Designing a minibinder against bacterial TsaE

A tyrosine sits on a helix of TsaE, next to a glutamate and near a strand carrying a methionine and a pair of prolines. That patch and its neighbouring loops formed the site for an 85-residue helical minibinder. TsaE is a bacterial protein involved in making the tRNA modification threonylcarbamoyladenosine.

Target sequence: MVFRVSPRFMKKYITHNSEETKQVAATLAKKFQGGEILGLVGDLGSGKTNFVQGLARYLGVANKVNSPTFVLMKPYPTHHKKCKLLVHIDCYRLNNCQELLNLGLEEYLKDKRCLTVIEWADKIEKILPEKTIWIRFRLGKNIEEREIKINN

Starting binder: DEKERKEQAELMEKQEKLFEKLYKKYGGKDPEKFLKDFKESGFLDEIKELMKKSSDKEIYSIIFRMFLRNLLFLYLELLREEEKR

This is the structural model for those sequences.
Amino acid sequence: MVFRVSPRFMKKYITHNSEETKQVAATLAKKFQGGEILGLVGDLGSGKTNFVQGLARYLGVANKVNSPTFVLMKPYPTHHKKCKLLVHIDCYRLNNCQELLNLGLEEYLKDKRCLTVIEWADKIEKILPEKTIWIRFRLGKNIEEREIKINN
Amino acid sequence: DEKERKEQAELMEKQEKLFEKLYKKYGGKDPEKFLKDFKESGFLDEIKELMKKSSDKEIYSIIFRMFLRNLLFLYLELLREEEKR
């Protein structure tokens, strides 16, 4: 097995404000072909929602993007030719993975027209496919500084 | 079309505001009244009209199913909160 012993880490970024965090998201999205799944992990205030806002801006989403509060999933039509729908999911309120499966989450994960971004994705890690791009957020040295690790 | 995408986005925002209003009103106390008031809101008719005008039926079908799943999720959450009482 060619890659059994050393999984690759993709990239590490240090950002110094919300705009830089949004730019990291835009840089990653330049490579997207549709059907990507992003698992965002990190504490409150670590930059997850700013990252999603950066994705949305790059994709040409018309409306402001905020973390879902009273819905589980928010669709955002895009200007992107392949990522036609940005699906924003927030698992903060989720009690267990089976709820998402019973609600048909897999439809969006398997649809090439969807770019699915999941906040608090560690809560559902065991139902996410191996192709999931994991993005981990940490507070940095300074109050506005964030560390973003992107690995697949 | 830009106008169409804006209407879609406005409808999803309206959905979340409607769910917030009804959830706060019934707060795990009366899931049946939540569902009744939701049905009487006319929101389903608004979605049906938007789908009739849609230039991309497949994308709208995805959005419509997501809306139904959000409704089911919130309703199930209200049922769980009722049981905790």

The binder's fourth helix lay across that tyrosine, the target's Y108, while its first helix reached target residues from N63 to H79. All structures were predicted, and every effect on binding was computed from their interfaces rather than measured. Each trial applied several edits to the working design, the best so far. Edits always refer to binder residues.

Trial 1. E58Q, L72I and R80T changed residues that formed a salt bridge with the target's R113, touched its L103 and paired with its E99, respectively. The variant ranked lower. Q58 still hydrogen-bonded to R113, but I72 and T80 had no steady contact. Giving up charge pairs probably contributed.

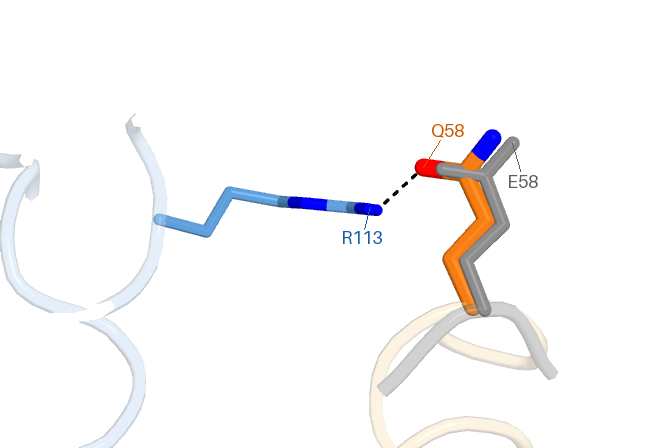
E58Q beside the target's R113, with the old side chain gray, the new one orange and target residues blue. In every panel, a dashed line is a polar contact in that particular model; the text counts only contacts that most of the models share.

Trial 2. N70L replaced an asparagine hydrogen-bonded to the target's backbone at L72 and M73. L74M changed a leucine that grazed the target's F70, and R80I removed the partner of its E99. The modelled interface deteriorated sharply. L70 rested against the target's V71 and L103, M74 met its F70, and I80 lost contact. A leucine side chain cannot hydrogen-bond, so it may have left backbone groups covered but unpaired.

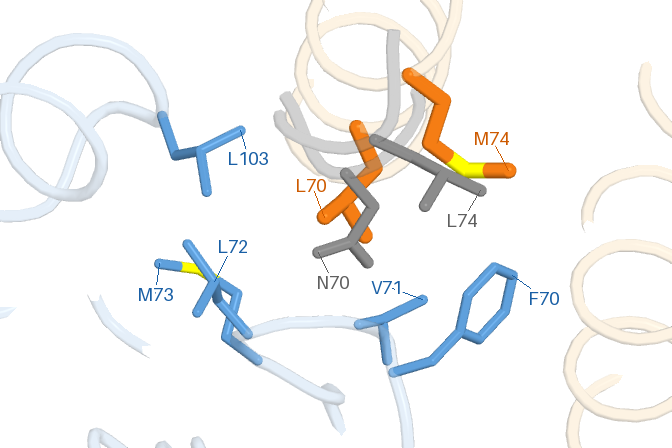
N70L and L74M with the target's F70, V71, L72, M73 and L103.

Trial 3. E20M and L74F altered residues on or near the target's F70, while E58S shortened the partner of its R113. By the model, binding became less likely. M20 kept its contact, F74 found none, and S58 hardly reached R113. The missing salt bridge was a plausible cost.

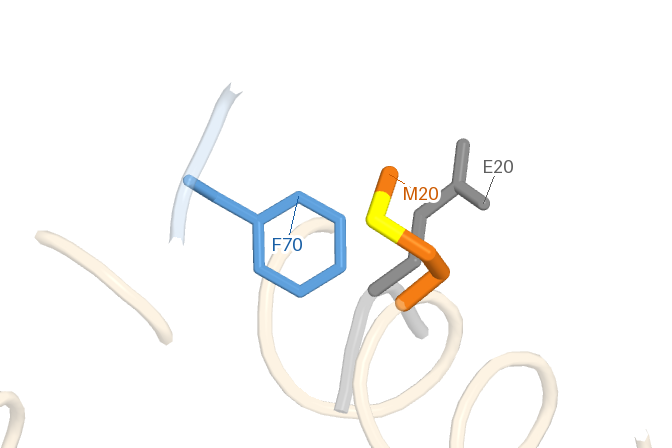
E20M at the target's F70, with the old binder laid onto the new pose.

Trial 4. R5F replaced an arginine touching the target's P77 and H79, and E10H a glutamate brushing its N63. M66Q changed a methionine nestled among the target's M73, K74, P75, V87 and Y108. This design ranked higher, and all three edits were carried forward. F5 spread across the target's A62, P77, T78 and H79, while H10 made no steady contact. Q66 stayed against M73, P75 and Y108, and its amide could supply hydrogen bonds, here to Y108 and the target's L103 backbone. Broader packing and satisfied polar groups may both have helped, but neither was tested alone.

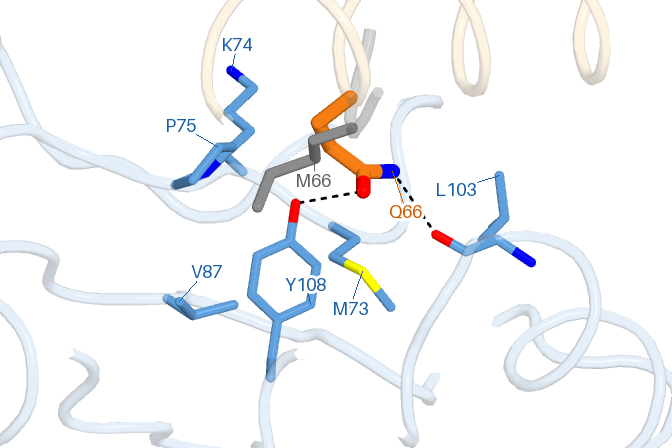
M66Q among the target's M73, K74, P75, V87, L103 and Y108.

Trial 5. E16R and E58V replaced the salt-bridge partners of the target's K74 and R113, and N70G removed the side chain bonded to its M73 backbone. The variant ranked far lower, with no reliable pose to inspect. Arginine could have repelled K74, and glycine tends to loosen a helix.

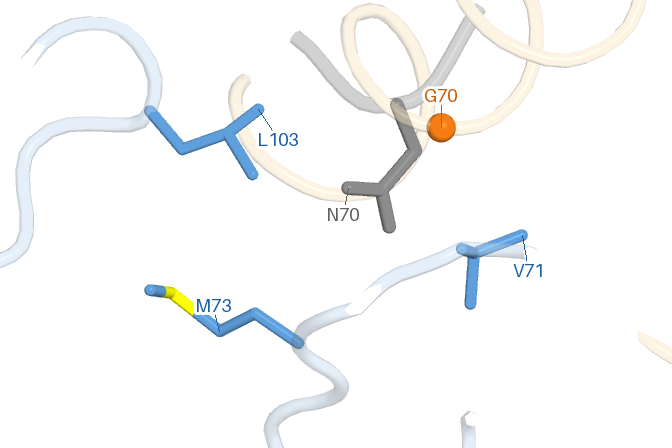
N70G with the target's V71, M73 and L103.

Trial 6. F19A trimmed a ring lying on the target's F70 and V71. It came with I59L, at a contact with the target's L85, and L74I, which had no steady partner. The modelled interface deteriorated. A19 touched only F70, L59 kept L85, and I74 reached F70 and V71. Losing the ring's bulk may have outweighed that gain.

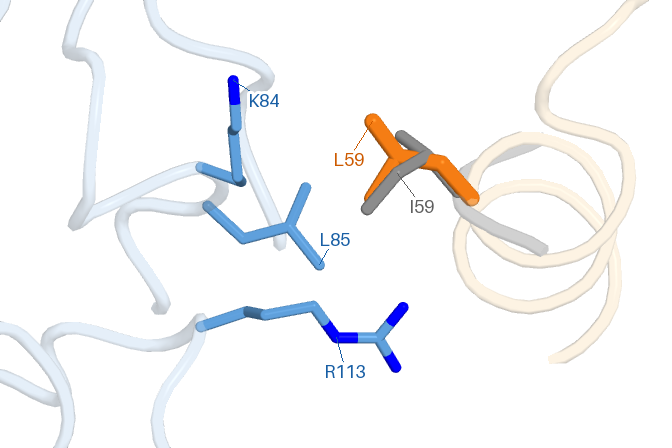
I59L near the target's K84, L85 and R113.

Trial 7. A9L enlarged a residue whose backbone bonded to the target's N63, I59L revisited the contact with its L85, and F73Y added a hydroxyl to the ring on its L72, E99 and L103. Binding was much less likely, by the model. L59 and Y73 kept the same partners. L9 gained packing around the target's A62 and P77, but the binder's F5 and M12 lost contacts there, suggesting that it crowded its neighbours.

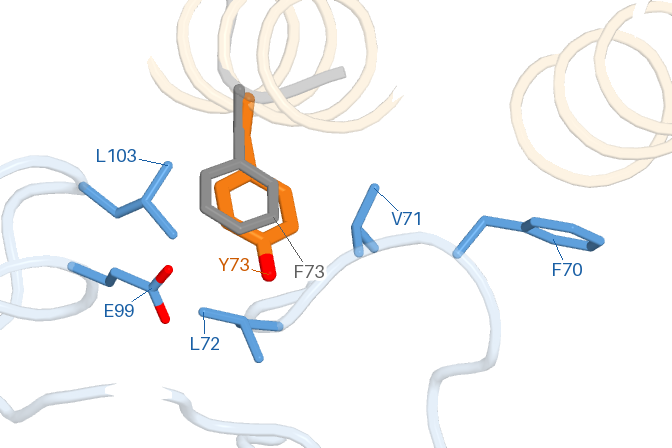
F73Y with the target's F70, V71, L72, E99 and L103.

Trial 8. F5Y changed the ring on the target's A62 and P77–H79, M12R a methionine touching its N63, K74, Y76 and P77, and F19Y the ring on its F70 and V71. The design fell far down the ranking. Y5 and R12 formed hydrogen bonds to the target's backbone, but both left P77, and Y19 lost contact. The new bonds apparently did not repay the lost nonpolar packing.

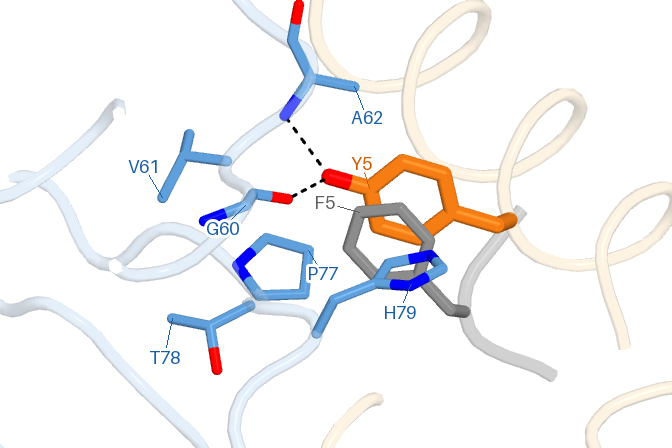
F5Y beside the target's G60, A62, P77, T78 and H79.

Trial 9. L44F, in the third helix, joined E81L and K84A in the fourth; none of the old residues steadily touched the target. The modelled interface improved, and all three entered the working design. The new side chains made no steady target contact either. The binder's L74 gained the target's V71 while its M12 lost some partners, which did not explain the result. A subtle change in the binder's own packing was one possibility.

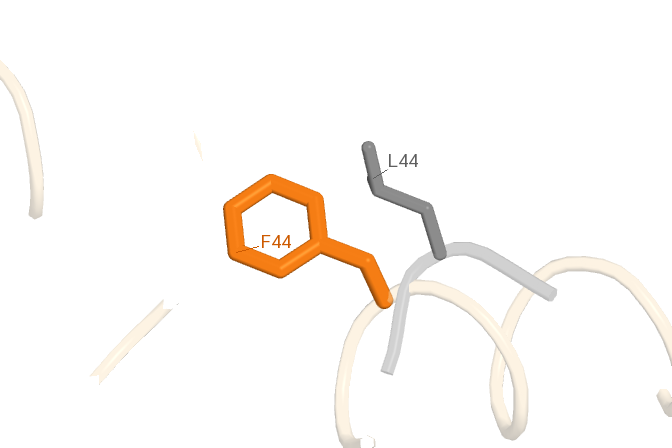
L44F, with no target residue close enough to be drawn.

Trial 10. F5L removed the ring on the target's A62 and P77–H79, while E16Q and E58D altered the partners of its K74 and R113. The result ranked much lower. L5 held only P77 and H79, Q16 turned to the target's T69, and D58 scarcely reached R113. Aspartate kept the charge but was probably too short.

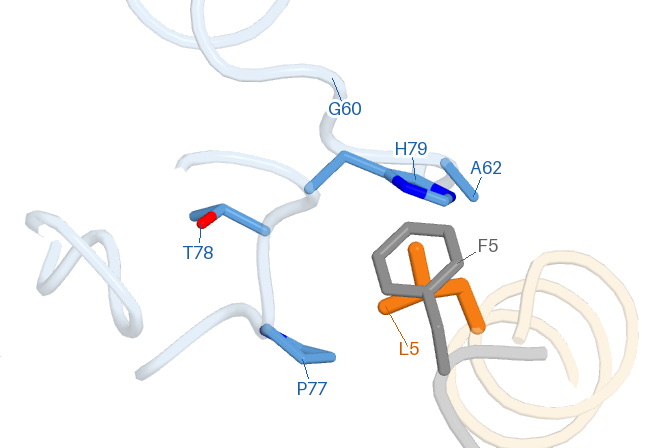
F5L near the target's G60, A62, P77, T78 and H79.

Trial 11. F5R restored the original arginine at the target's P77–H79 stretch. R65Y and R69Y replaced the arginines paired with its E107, the latter also touching its L103. The model rated binding far less likely. R5 gave up the target's A62, both tyrosines met its Y108, and Y69 bonded to its backbone at L103 and G104. However, the E107 salt bridges vanished, and the binder's Q66 and F73 lost their links to L103, perhaps displaced by Y69.

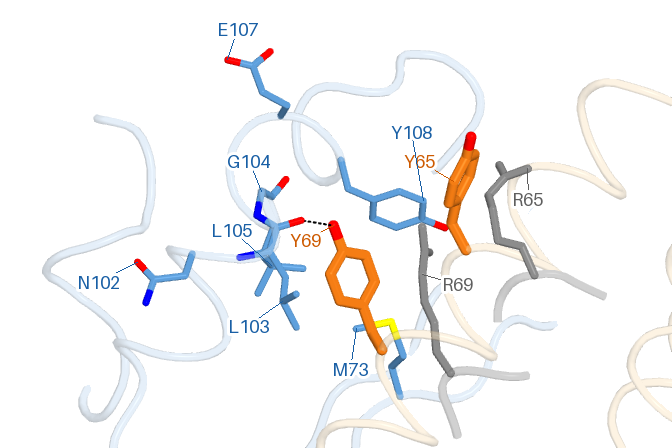
R69Y and R65Y with the target's M73, L103, G104, E107 and Y108.

Trial 12. F5Y returned to the ring on the target's A62 and P77–H79, alongside E16Y at its K74 and I59M at its L85. The variant ranked lower. Y5 kept its packing this time and added backbone hydrogen bonds, and M59 stayed on L85. Y16 could only lean against K74, making the lost salt bridge the likeliest culprit.

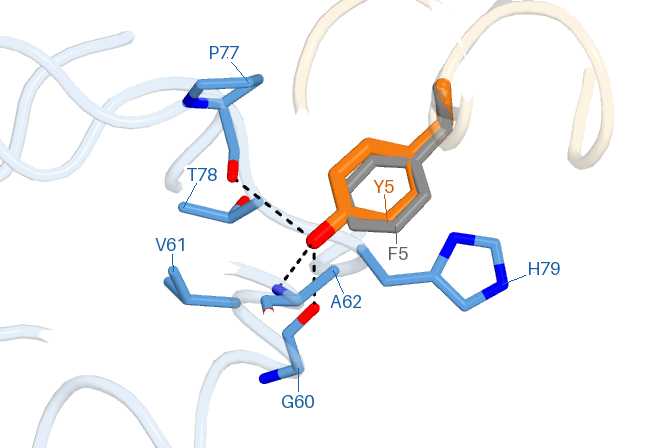
F5Y with the target's G60, A62, P77, T78 and H79.

Trial 13. I62M changed a residue spanning the target's L85 and Y108, while R65A and R69D removed both partners of its E107. A large deterioration of the modelled interface followed. M62 kept its contacts, A65 had none, and D69 only brushed the target's L103. Placing an acid near E107, with no arginine left to balance it, was probably unfavourable.

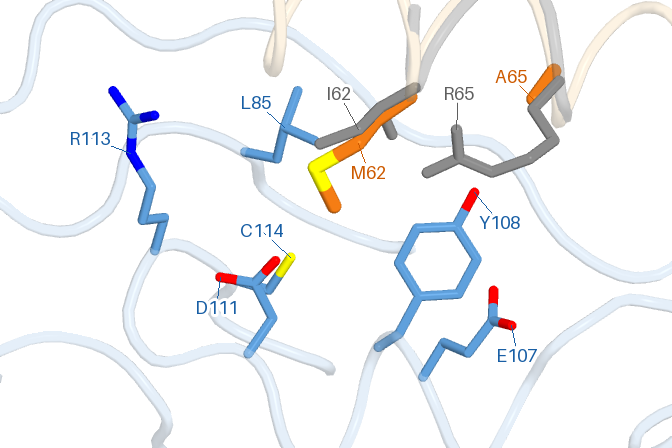
I62M and R65A near the target's L85, E107, Y108 and R113.

Trial 14. M12I altered the contact with the target's P75 and P77, R69M the one with its L103 and E107, and F73Y the ring on its L72, E99 and L103. The ranking was essentially unchanged, so the working design stayed. I12 kept P75, and Y73 kept L72 and L103. The E107 salt bridges disappeared again, but M69 settled among the target's M73, L100, L103, L105 and Y108. Flexible, nonpolar packing may have compensated for the missing charge pairs.

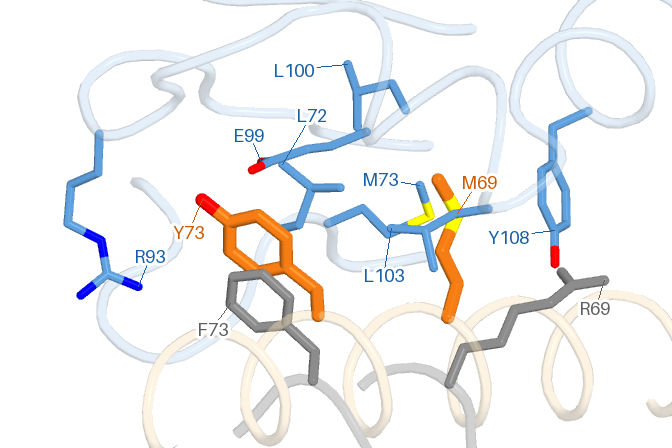
R69M and F73Y with the target's L72, M73, E99, L100, L103 and Y108.

Trial 15. M12F enlarged the residue on the target's P75 and P77, while E16Q and E58R replaced the acids facing its K74 and R113. This design ranked far lower. The binder adopted a different pose, with F12 on P75, Q16 hydrogen-bonded to K74 and R58 just grazing the target's E107. Repulsion between R58 and R113 could have encouraged the shift.

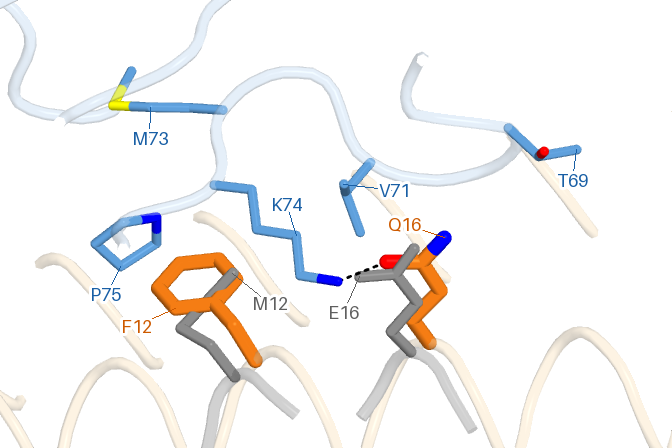
M12F and E16Q near the target's V71, K74 and P75, with the old binder laid onto the new pose.

Trial 16. M12Q changed the methionine on the target's P75 and P77, E20L the glutamate against its F70, and I63S an isoleucine at the fringe of its P77. By the model, binding was far less likely. No dependable pose emerged, so contacts offered no explanation, though Q12 and S63 would have made the surface facing the prolines more polar.

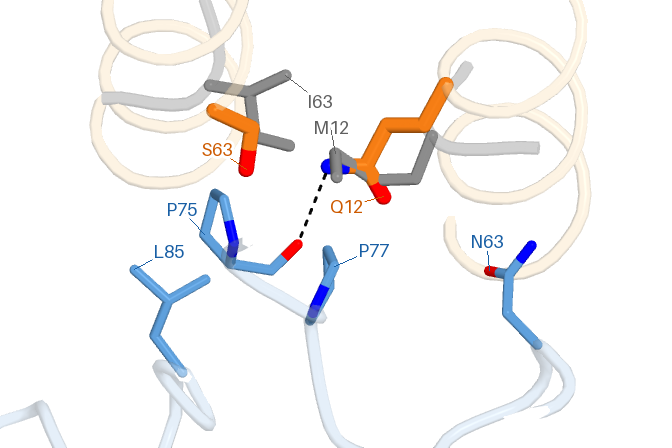
M12Q and I63S with the target's N63, P75, P77 and L85.

Trial 17. E20D and Y23F modified residues against the target's F70, and F73Y again changed the ring on its L72, E99 and L103. The modelled interface deteriorated. All three kept their partners, although the binder's Q8 and M12 slipped off the target's P77 and P75, respectively. The contacts gave no clear cause.

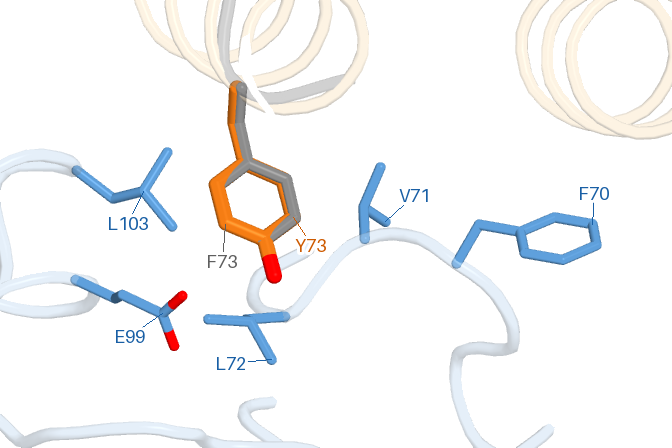
F73Y beside the target's F70, V71, L72, E99 and L103.

Trial 18. F5H changed the ring on the target's A62 and P77–H79, E58Q neutralised the partner of its R113, and F73I removed the ring on its L72, E99 and L103. The variant ranked well below the working design. H5 made backbone hydrogen bonds but left A62 and P77, Q58 hydrogen-bonded to R113, and I73 retained only L103. Thinner packing and the lost salt bridge probably added up.

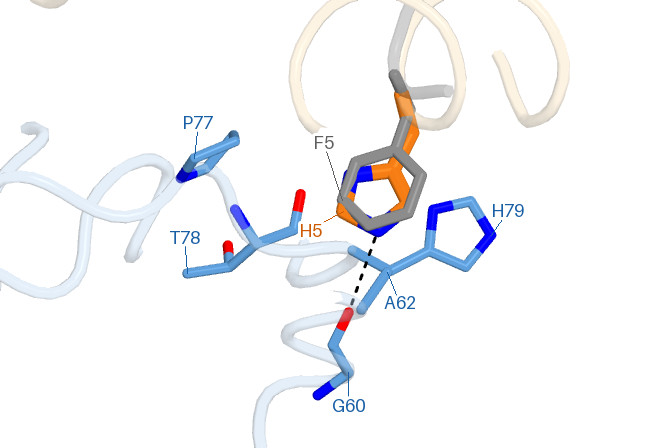
F5H with the target's G60, A62, P77, T78 and H79.

Trial 19. M12F and E20F put rings at positions touching the target's prolines and its F70, while F73H changed the ring on its L72, E99 and L103. Binding became less likely, by the model. F20 stayed on F70, and H73 kept L72 and L103 while hydrogen-bonding to E99. F12 moved to the target's K74, suggesting that a rigid ring fitted the prolines less well than methionine.

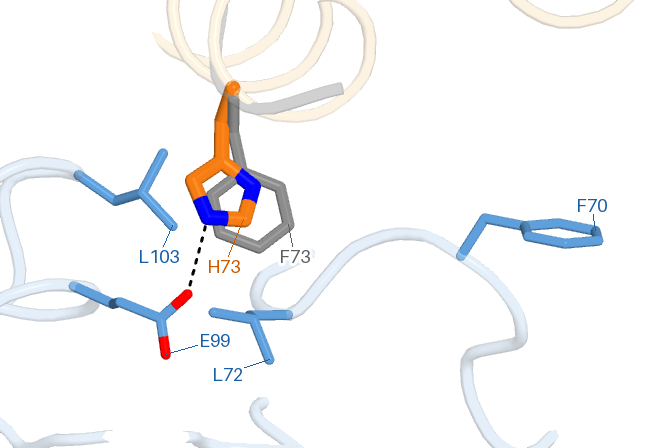
F73H near the target's F70, L72, E99 and L103.

The best design came from trial 9 and carried R5F, E10H, L44F, M66Q, E81L and K84A. It ranked higher than the start, with a confidently predicted interface.

Final binder: DEKEFKEQAHLMEKQEKLFEKLYKKYGGKDPEKFLKDFKESGFFDEIKELMKKSSDKEIYSIIFRQFLRNLLFLYLELLRLEEAR

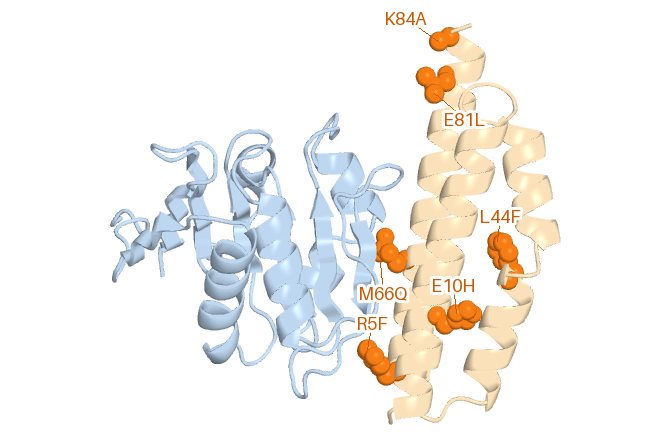
The final complex, with the target pale blue, the binder pale orange and side chains that differ from the start as orange spheres.

Because edits came in groups, the preferences at single positions remain inferences. On the first helix, the predictions favoured phenylalanine at binder position 5 against the target's A62 and P77–H79, a small residue at 9, and methionine at 12 on its prolines. On the fourth, they favoured glutamine at 66, bonding to the target's Y108 and L103 backbone, and asparagine at 70, bonding to its M73 backbone. Nonpolar side chains suited positions 59 and 62 against the target's L85, and an aromatic ring suited 73 over its L72 and L103.

Around that centre, the predictions favoured glutamates at binder positions 16 and 58, facing the target's K74 and R113; every variant that replaced either ranked lower. Arginines at 65 and 69 suited the target's E107, although methionine at 69 appeared tolerable. The changes to avoid, by the model, were shortening, neutralising or reversing those glutamates, placing an acid near E107, and trading close nonpolar packing for extra hydrogen bonds.